Biochemist: How does an antibody grip a surface where acidic side chains lie among exposed hydrophobic ones? It has to cover the greasy parts without taking carboxylates away from water and leaving them unpaired. That is the problem posed by our target, the HicB-like antitoxin of toxin-antitoxin system domain-containing protein.

Its sequence is: MIKQLTAIIEREGDGYVSLCPELDIASQGDSVEDARNNLREAIELFFETASQFEIQTRLHQEVYVTSLEVAIG

The starting antibody Fv is: VH: QVQLVQSGAEVKKPGASVKVSCKASGYNVLRSDIHWVRQAPGQGLEWVGWIDFKKGRTFYAQKFRGRVTMTRDTSISTAYMELSRLRSDDTAVYYCARGPHPYYSGGFPYWGRGTLVTVSS VL: QAVLTQPPSVSGAPGQRVTISCTGSSSNVRAGSLVHWYQQLPGTAPKLLIYGNSLRPSGVPDRFSGSKSGTSASLAITGLQAEDEADYYCQSRLGISLYQVFGGGTQLTVL

Backbone model:
Amino acid sequence: MIKQLTAIIEREGDGYVSLCPELDIASQGDSVEDARNNLREAIELFFETASQFEIQTRLHQEVYVTSLEVAIG
Amino acid sequence: QVQLVQSGAEVKKPGASVKVSCKASGYNVLRSDIHWVRQAPGQGLEWVGWIDFKKGRTFYAQKFRGRVTMTRDTSISTAYMELSRLRSDDTAVYYCARGPHPYYSGGFPYWGRGTLVTVSS
Amino acid sequence: QAVLTQPPSVSGAPGQRVTISCTGSSSNVRAGSLVHWYQQLPGTAPKLLIYGNSLRPSGVPDRFSGSKSGTSASLAITGLQAEDEADYYCQSRLGISLYQVFGGGTQLTVL
């Protein structure tokens, strides 16, 4: 089964941090791709080991990502 | 079973350095990280930083940047925390704790027994 | 230094209910961030008591419960017992970062 989740990736120092806001699972890496892949690994392990109750509770969190157009001068 | 075994108590003078070890067993260390947390006498818990075993990547609390170095030796499953230019207010019990990788949101379920570092003249 | 705010002390009589709060701000703790709780008996390492806001590890009695609303979390202890006399700490992750933050701790006295 394939599930679509959100990854937010940000530079921190000389590397990157990644967050899945739906699950509050975070990871890191040396590149954007590395941080993304490490986050996927952490999420997959969460689904592999978490109880069905915890999965049901956390998986229903609503997250919306959108763009904004703002006037800056 | 998961165990975190720390090095013994240390007494140091101001200006010296200390290196505390934390040997992990009972799990795959390459899939997790080690956090260091200290507690001064009569005080609360203070997060110092963390290191992952896989890449040796570190994150330090700002208060300790420039004075703390965290390393690991994957061949013996051991993490180290070195704190330099010691001051009397660095006197504390220093704990290692297994981080929540693969569960970054699961808290710290496993802790070492702590290493008392006393800084006095 | 980022801070999770806890009351410095709470007290209760045996058999009663106490709550311990843990309050962050949106700059420290997101509404979706998880909060974990630790019990520390004198002279011992902290013990994980509650994780993911409300989940209990195996071996933790159900009279301990946790909840979170927005950036504020709460630990409740019902049927208070003498052995519950300890220090209690909340902990969370700072924003999107991997930095961890503990609350200042709450000393629970059982009267």

Structural biologist: Structures and outcomes alike come from a model's assessment of the predicted interface, with nothing measured in a lab. Numbering is sequential along each chain, not by an antibody scheme.

At the start, heavy-chain CDR-H2 gathers around target Gln28 and pairs basic side chains with nearby aspartates, while CDR-H3 lies against target Ile25, Ala26 and Leu45. The light chain meets target Glu12 and Asp24 and reaches a helix at Phe53.

Biochemist: What comes of the first step, heavy-chain P100D in CDR-H3 with light-chain L55Y in CDR-L2?

Structural biologist: Predicted affinity is essentially unchanged. Heavy-chain position 100 has no stable contact as either proline or aspartate. Light-chain Tyr55 keeps the leucine's packing against target Phe53 and Glu54, reaches Arg58 and hydrogen-bonds to Thr57. Light-chain Tyr51 also gains a hydrogen bond to target Glu54. The contacts don't explain why these additions bring no benefit, and the starting design remains the current lead.

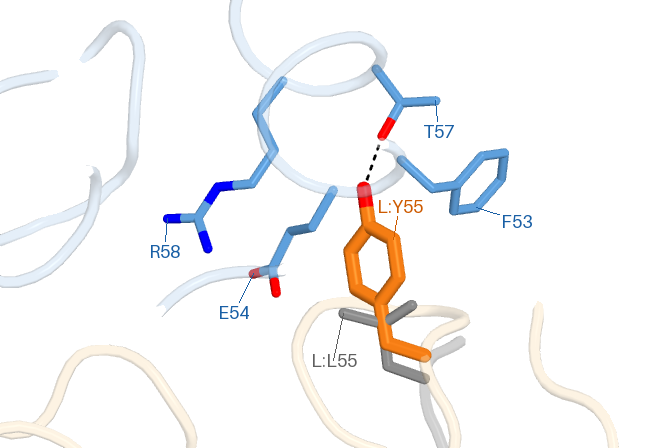
Light-chain L55Y is shown near target Phe53, Glu54, Thr57 and Arg58, with the old side chain gray, the new one orange and the target's residues blue. Each close-up shows one of several predicted models, with close polar atoms joined by dashes; the text goes by what most predictions agree on, which may be fewer bonds.

Biochemist: What about light-chain L55H/L98S, in CDR-L2 and CDR-L3?

Structural biologist: That pair is predicted to impair binding and is dropped. In the current lead, light-chain Leu55 rests on target Phe53 and Glu54, and light-chain Leu98 covers the target's strand residues Val17, Ala26 and Gln28. The variant cannot be placed reliably, so its contacts are unknown. More polar side chains plausibly give up hydrophobic packing, but the two effects can't be separated.

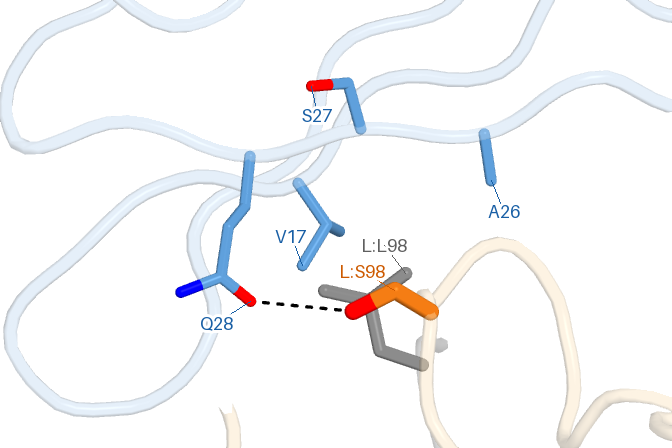
Light-chain L98S is shown with target Val17, Ala26, Ser27 and Gln28.

Biochemist: And heavy-chain F59I, in CDR-H2?

Structural biologist: It scores about level with the current lead, which stays. The phenylalanine lies against target Glu12, Val17 and Gln28, whereas isoleucine only grazes the first two, and light-chain Tyr99 loses its hydrogen bond to target Glu12. Those contacts apparently contribute little in this design.

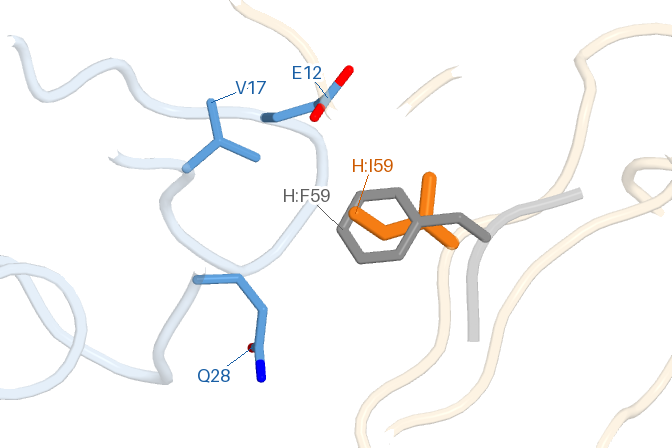
Heavy-chain F59I appears beside target Glu12, Val17 and Gln28.

Biochemist: How does heavy-chain P102F/S105N, in CDR-H3, fare?

Structural biologist: Predicted affinity increases, and this becomes the current lead. Heavy-chain Ser105 only brushes the target, but Asn105 hydrogen-bonds to both the side chain and backbone of target Asp24, while its own backbone bonds to target Arg58. An amide reaches farther than a hydroxyl and can both donate and accept hydrogen bonds. At heavy-chain position 102, proline's contact with target Leu45 goes, and phenylalanine finds no consistent partner. The asparagine therefore looks the likelier contributor, though this step doesn't isolate it.

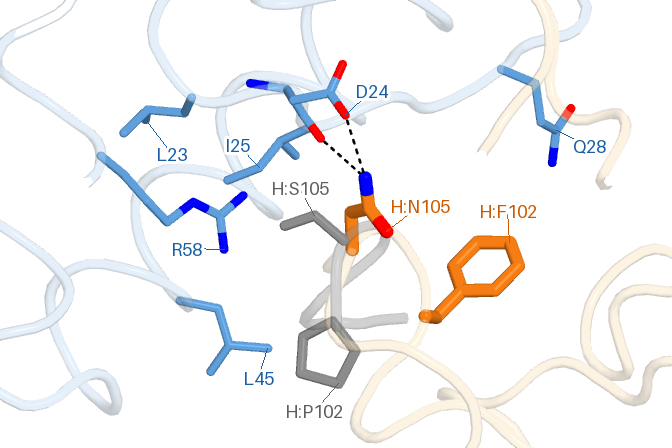
Heavy-chain P102F/S105N is shown with target residues including Asp24, Gln28, Leu45 and Arg58.

Biochemist: From there, what does heavy-chain Y103W/N105K do to the same loop?

Structural biologist: It is computed to be unfavorable and is not kept. Heavy-chain Tyr103 sits against target Ser27 and Ala42, between a strand and a helix, while tryptophan merely skims Thr49. Heavy-chain Lys105 loses the asparagine's hydrogen bonds and makes only a glancing contact with target Arg58. You might expect a salt bridge to target Asp24, but none appears. Either larger side chain may fit poorly.

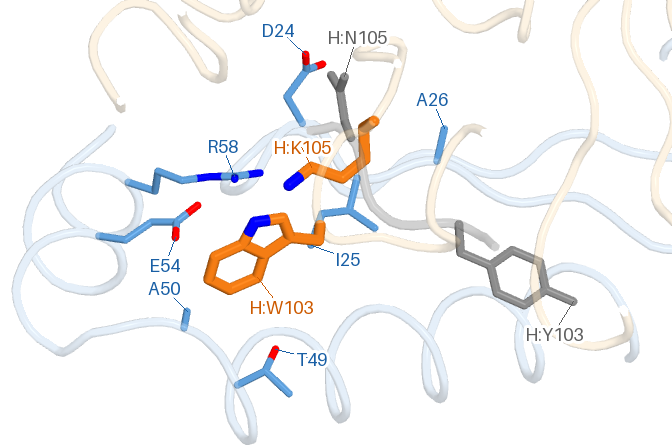
Heavy-chain Y103W/N105K is shown near target Asp24, Ala26, Thr49 and Arg58, with the old binder laid onto the new pose.

Biochemist: And heavy-chain N105D together with light-chain L34M, in CDR-L1?

Structural biologist: The pair scores below the current lead, so neither is retained. Light-chain Met34 reproduces the leucine's contacts with target Asp24 and Arg58. Heavy-chain Asp105 keeps its backbone bond to target Arg58 but loses the bonds to Asp24. That seems the more probable cause, since aspartate lacks the amide's donor group and brings a negative charge toward another carboxylate.

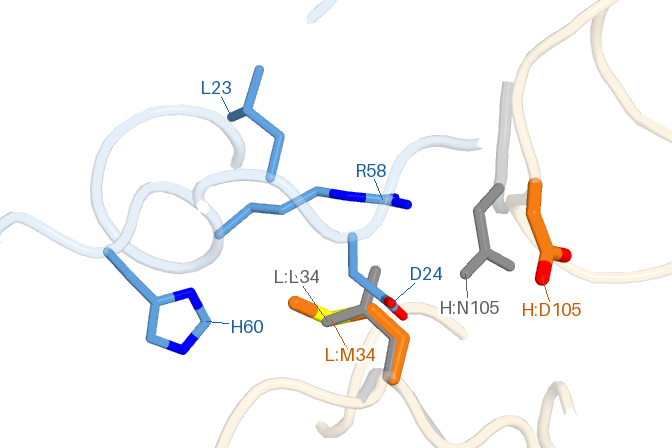
Heavy-chain N105D and light-chain L34M appear with target Leu23, Asp24, Arg58 and His60.

Biochemist: What happens with heavy-chain H101T in CDR-H3 and light-chain S97G in CDR-L3?

Structural biologist: Together they are predicted to boost binding, and both enter the current lead. Heavy-chain Thr101 keeps the histidine's contact with target Leu45 and adds Thr49, one helical turn along. Light-chain position 97 touches the target only lightly before and after.

Elsewhere, heavy-chain Arg31, Lys54 and Arg57 gain salt bridges to target Glu48, Glu41 and Asp34, respectively, while heavy-chain Asp52 and Arg57 lose hydrogen bonds to target Gln28. The smaller residues may let the antibody settle against the acidic helix, but neither can take the credit alone.

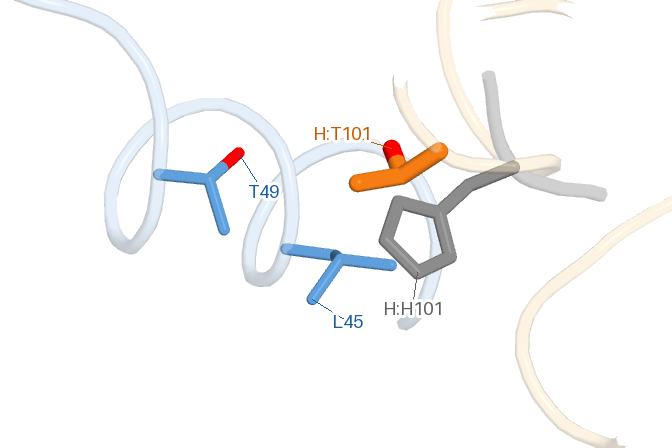
Heavy-chain H101T is shown beside target Leu45 and Thr49.

Biochemist: Heavy-chain D52E adds a methylene in CDR-H2. What is its effect?

Structural biologist: This mutation is computed to be favorable and is carried forward. Neither aspartate nor glutamate holds a stable target contact here, so the effect is presumably indirect. Heavy-chain Arg31 gains packing against target Leu45, and heavy-chain Phe102 against target Ala42, while heavy-chain Phe59 leaves target Gln28. That suggests a closer fit to the helix, although the contacts don't show how glutamate produces it.

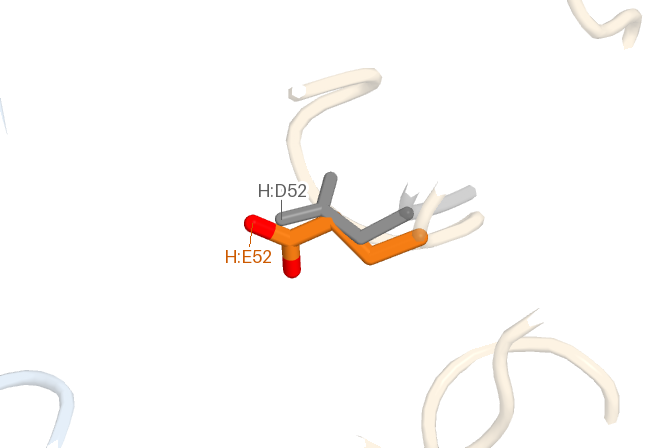
Heavy-chain D52E is shown with no target residue close enough to be drawn.

Biochemist: Back in CDR-H3, what about heavy-chain Y104L?

Structural biologist: Predicted affinity decreases sharply, so the tyrosine stays. In the current lead, heavy-chain Tyr104 nestles among target Phe46, Thr49, Ala50 and Glu54, hydrogen-bonds to Glu54, and bonds through its backbone to Arg58. Leucine sustains none of this. Heavy-chain Arg31, Phe102 and Tyr103 also lose some packing, and a new contact between light-chain Ile96 and target Ile8 doesn't compensate. Hydrophobicity alone seems insufficient here.

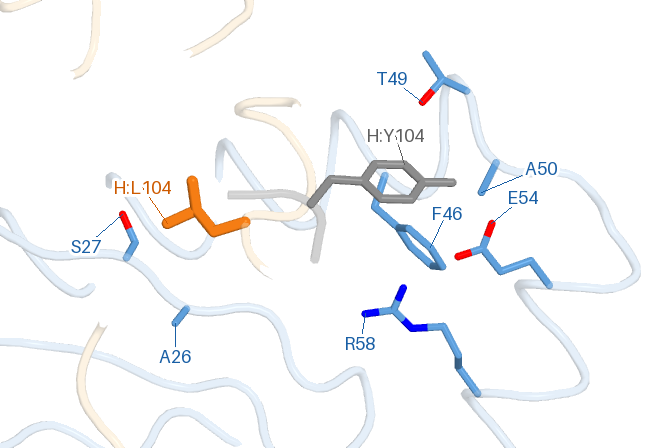
Heavy-chain Y104L appears with target residues including Phe46, Thr49, Ala50, Glu54 and Arg58.

Biochemist: And a polar side chain there, heavy-chain Y104Q?

Structural biologist: Glutamine is predicted to diminish binding and is set aside too. It forms no lasting target contact. Light-chain Arg93 gains packing against target Leu19, but heavy-chain Arg31, Lys55 and Arg57 lose contacts with target Leu45, Asn38 and Gln28, respectively. As neither an aliphatic nor an amide side chain substitutes, I infer that the site favors tyrosine's combination of a broad ring and a hydroxyl at its tip.

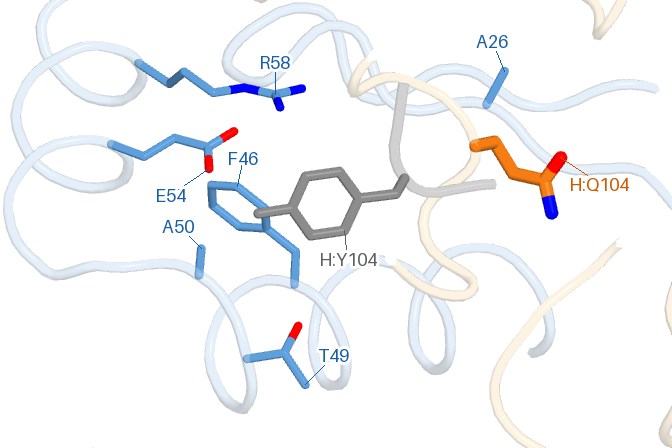
Heavy-chain Y104Q is shown with target Ala26, Phe46, Thr49, Ala50, Glu54 and Arg58.

Biochemist: How does heavy-chain Y103F with light-chain L55R compare?

Structural biologist: It scores far below the current lead and is discarded. No trustworthy bound arrangement emerges, so I can only reason from the old contacts. Heavy-chain Tyr103 lies against target Ala26, Ser27 and Ala42 and hydrogen-bonds to Gln28, a bond that phenylalanine's side chain cannot make. Light-chain Arg55 puts a charge where leucine covers target Phe53 and Glu54. Either mutation, or both, could be responsible.

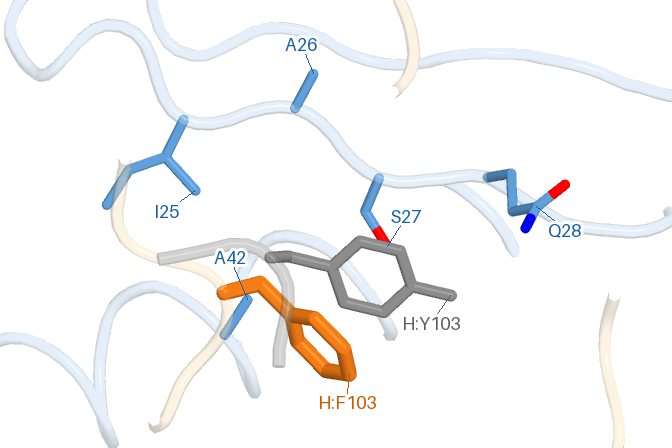
Heavy-chain Y103F is shown near target Ile25, Ala26, Ser27, Gln28 and Ala42, with the variant laid onto the earlier design's pose.

Biochemist: What of light-chain S33K/R93L, in CDR-L1 and CDR-L3?

Structural biologist: This step is predicted to impair binding severely, leaving the current lead in place. Light-chain Arg93 forms a salt bridge with target Asp24, which light-chain Ser33 only just reaches. Leucine cannot supply that charge, and the new lysine apparently doesn't make up for it. This remains an inference, because the variant's position on the target is uncertain.

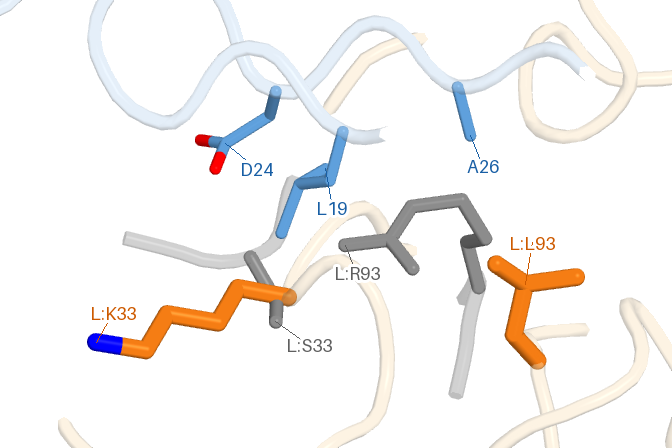
Light-chain S33K/R93L appears with target Leu19, Asp24 and Ala26.

Biochemist: And heavy-chain T101F/N105S, in CDR-H3?

Structural biologist: The combination is computed to be strongly unfavorable and is not adopted. Heavy-chain Phe101 contacts target Thr49 but no longer Leu45, and heavy-chain Ser105 trades the asparagine's hydrogen bonds for faint contacts. Heavy-chain Phe102 also comes off target Ala42 and Leu45, and heavy-chain Lys55 loses target Asn38, although heavy-chain Trp50 gains packing against target Gln28. The loop may be losing its hold on helix and strand at once.

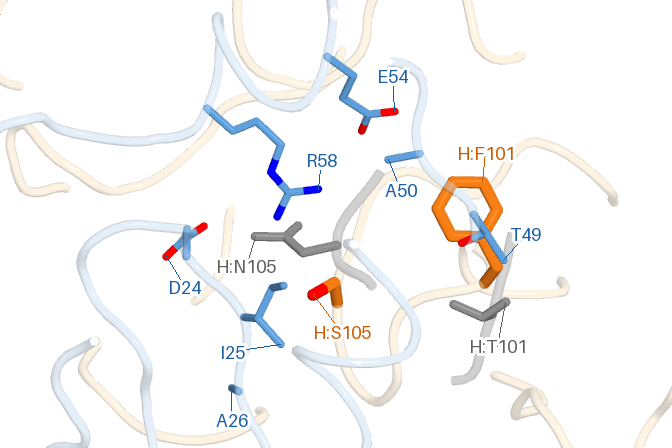
Heavy-chain T101F/N105S is shown with target residues including Asp24, Ile25, Ala26, Thr49 and Arg58.

Biochemist: Light-chain L98I swaps one isomer for another in CDR-L3. What follows?

Structural biologist: Predicted affinity decreases, so leucine is retained. Light-chain Leu98 stretches across target Ala26, Ser27 and Gln28, and isoleucine misses Gln28. Heavy-chain Lys55 loses its bond to target Asn38, and heavy-chain Tyr103 its packing against target Ala26. Branching closer to the backbone probably suits this strand less well.

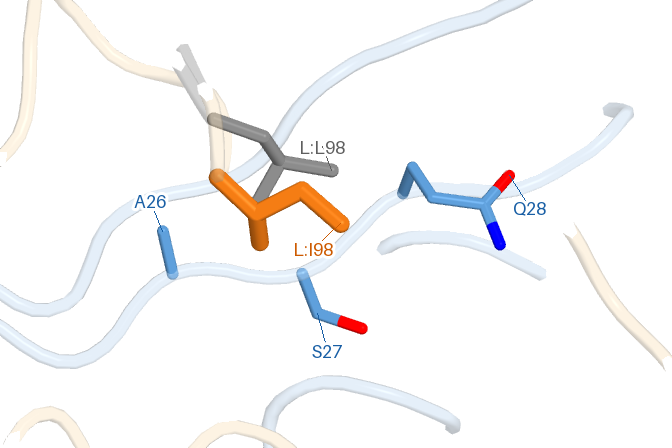
Light-chain L98I appears beside target Ala26, Ser27 and Gln28.

Biochemist: What about heavy-chain Y103T with the framework mutation light-chain Y51E?

Structural biologist: They are predicted to diminish binding greatly, and neither is kept. Heavy-chain Thr103 contacts only target Ile25 and no longer spans strand and helix. Light-chain Tyr51 grazes target Glu54, whereas glutamate makes no stable contact and might be repelled. Heavy-chain Lys55, Thr101 and Tyr104 also lose contacts with target Asn38, Thr49 and Phe46, respectively. Losing the ring at heavy-chain position 103 is a plausible cause, but it isn't isolated.

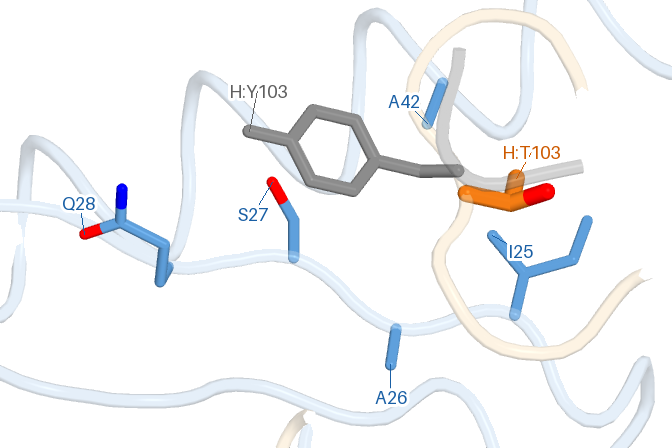
Heavy-chain Y103T is shown with target Ile25, Ala26, Ser27, Gln28 and Ala42.

Biochemist: Which design comes out best overall?

Structural biologist: The one carrying heavy-chain D52E/H101T/P102F/S105N and light-chain S97G. Its predicted binding scores far above that of the starting design, and its interface is modelled with confidence.

Its sequence is: VH: QVQLVQSGAEVKKPGASVKVSCKASGYNVLRSDIHWVRQAPGQGLEWVGWIEFKKGRTFYAQKFRGRVTMTRDTSISTAYMELSRLRSDDTAVYYCARGPTFYYNGGFPYWGRGTLVTVSS VL: QAVLTQPPSVSGAPGQRVTISCTGSSSNVRAGSLVHWYQQLPGTAPKLLIYGNSLRPSGVPDRFSGSKSGTSASLAITGLQAEDEADYYCQSRLGIGLYQVFGGGTQLTVL

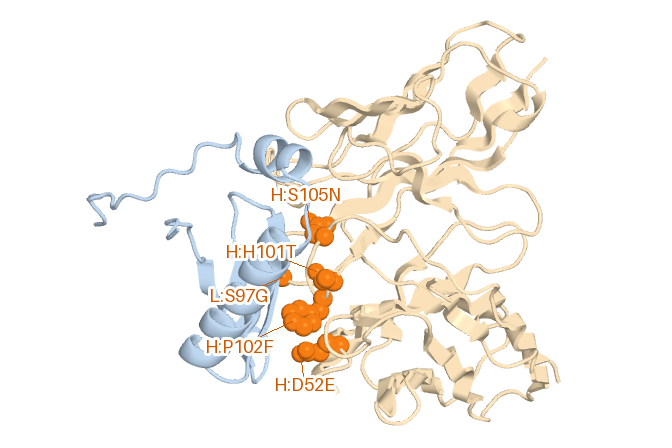
The whole final complex is shown with the target pale blue, the binder pale orange and the side chains that differ from the start as orange spheres.

Biochemist: So what does this target want from a binder?

Structural biologist: The predictions favor a CDR-H3 that engages both the target's strand and its helices. That means heavy-chain Tyr104 packed near target Phe46 and bonded to Glu54, which single mutations support directly. Paired mutations also point to heavy-chain Tyr103 reaching target Gln28 and Ala42, a neutral amide at heavy-chain Asn105 for target Asp24, and compact heavy-chain Thr101 beside Phe102 over target Leu45.

Around that core, they favor positive partners for the target's acids: light-chain Arg93 for Asp24, heavy-chain Lys54 for Glu41, and heavy-chain Arg57 for Asp30 and Asp34. Leucine is preferred at light-chain position 98, and glutamate over aspartate at heavy-chain position 52, despite its lack of direct contact.

They argue against replacing either of those tyrosines, putting a charge at heavy-chain position 105, or removing the charge at light-chain position 93. Extra contacts alone, as with light-chain Tyr55, need not raise predicted affinity.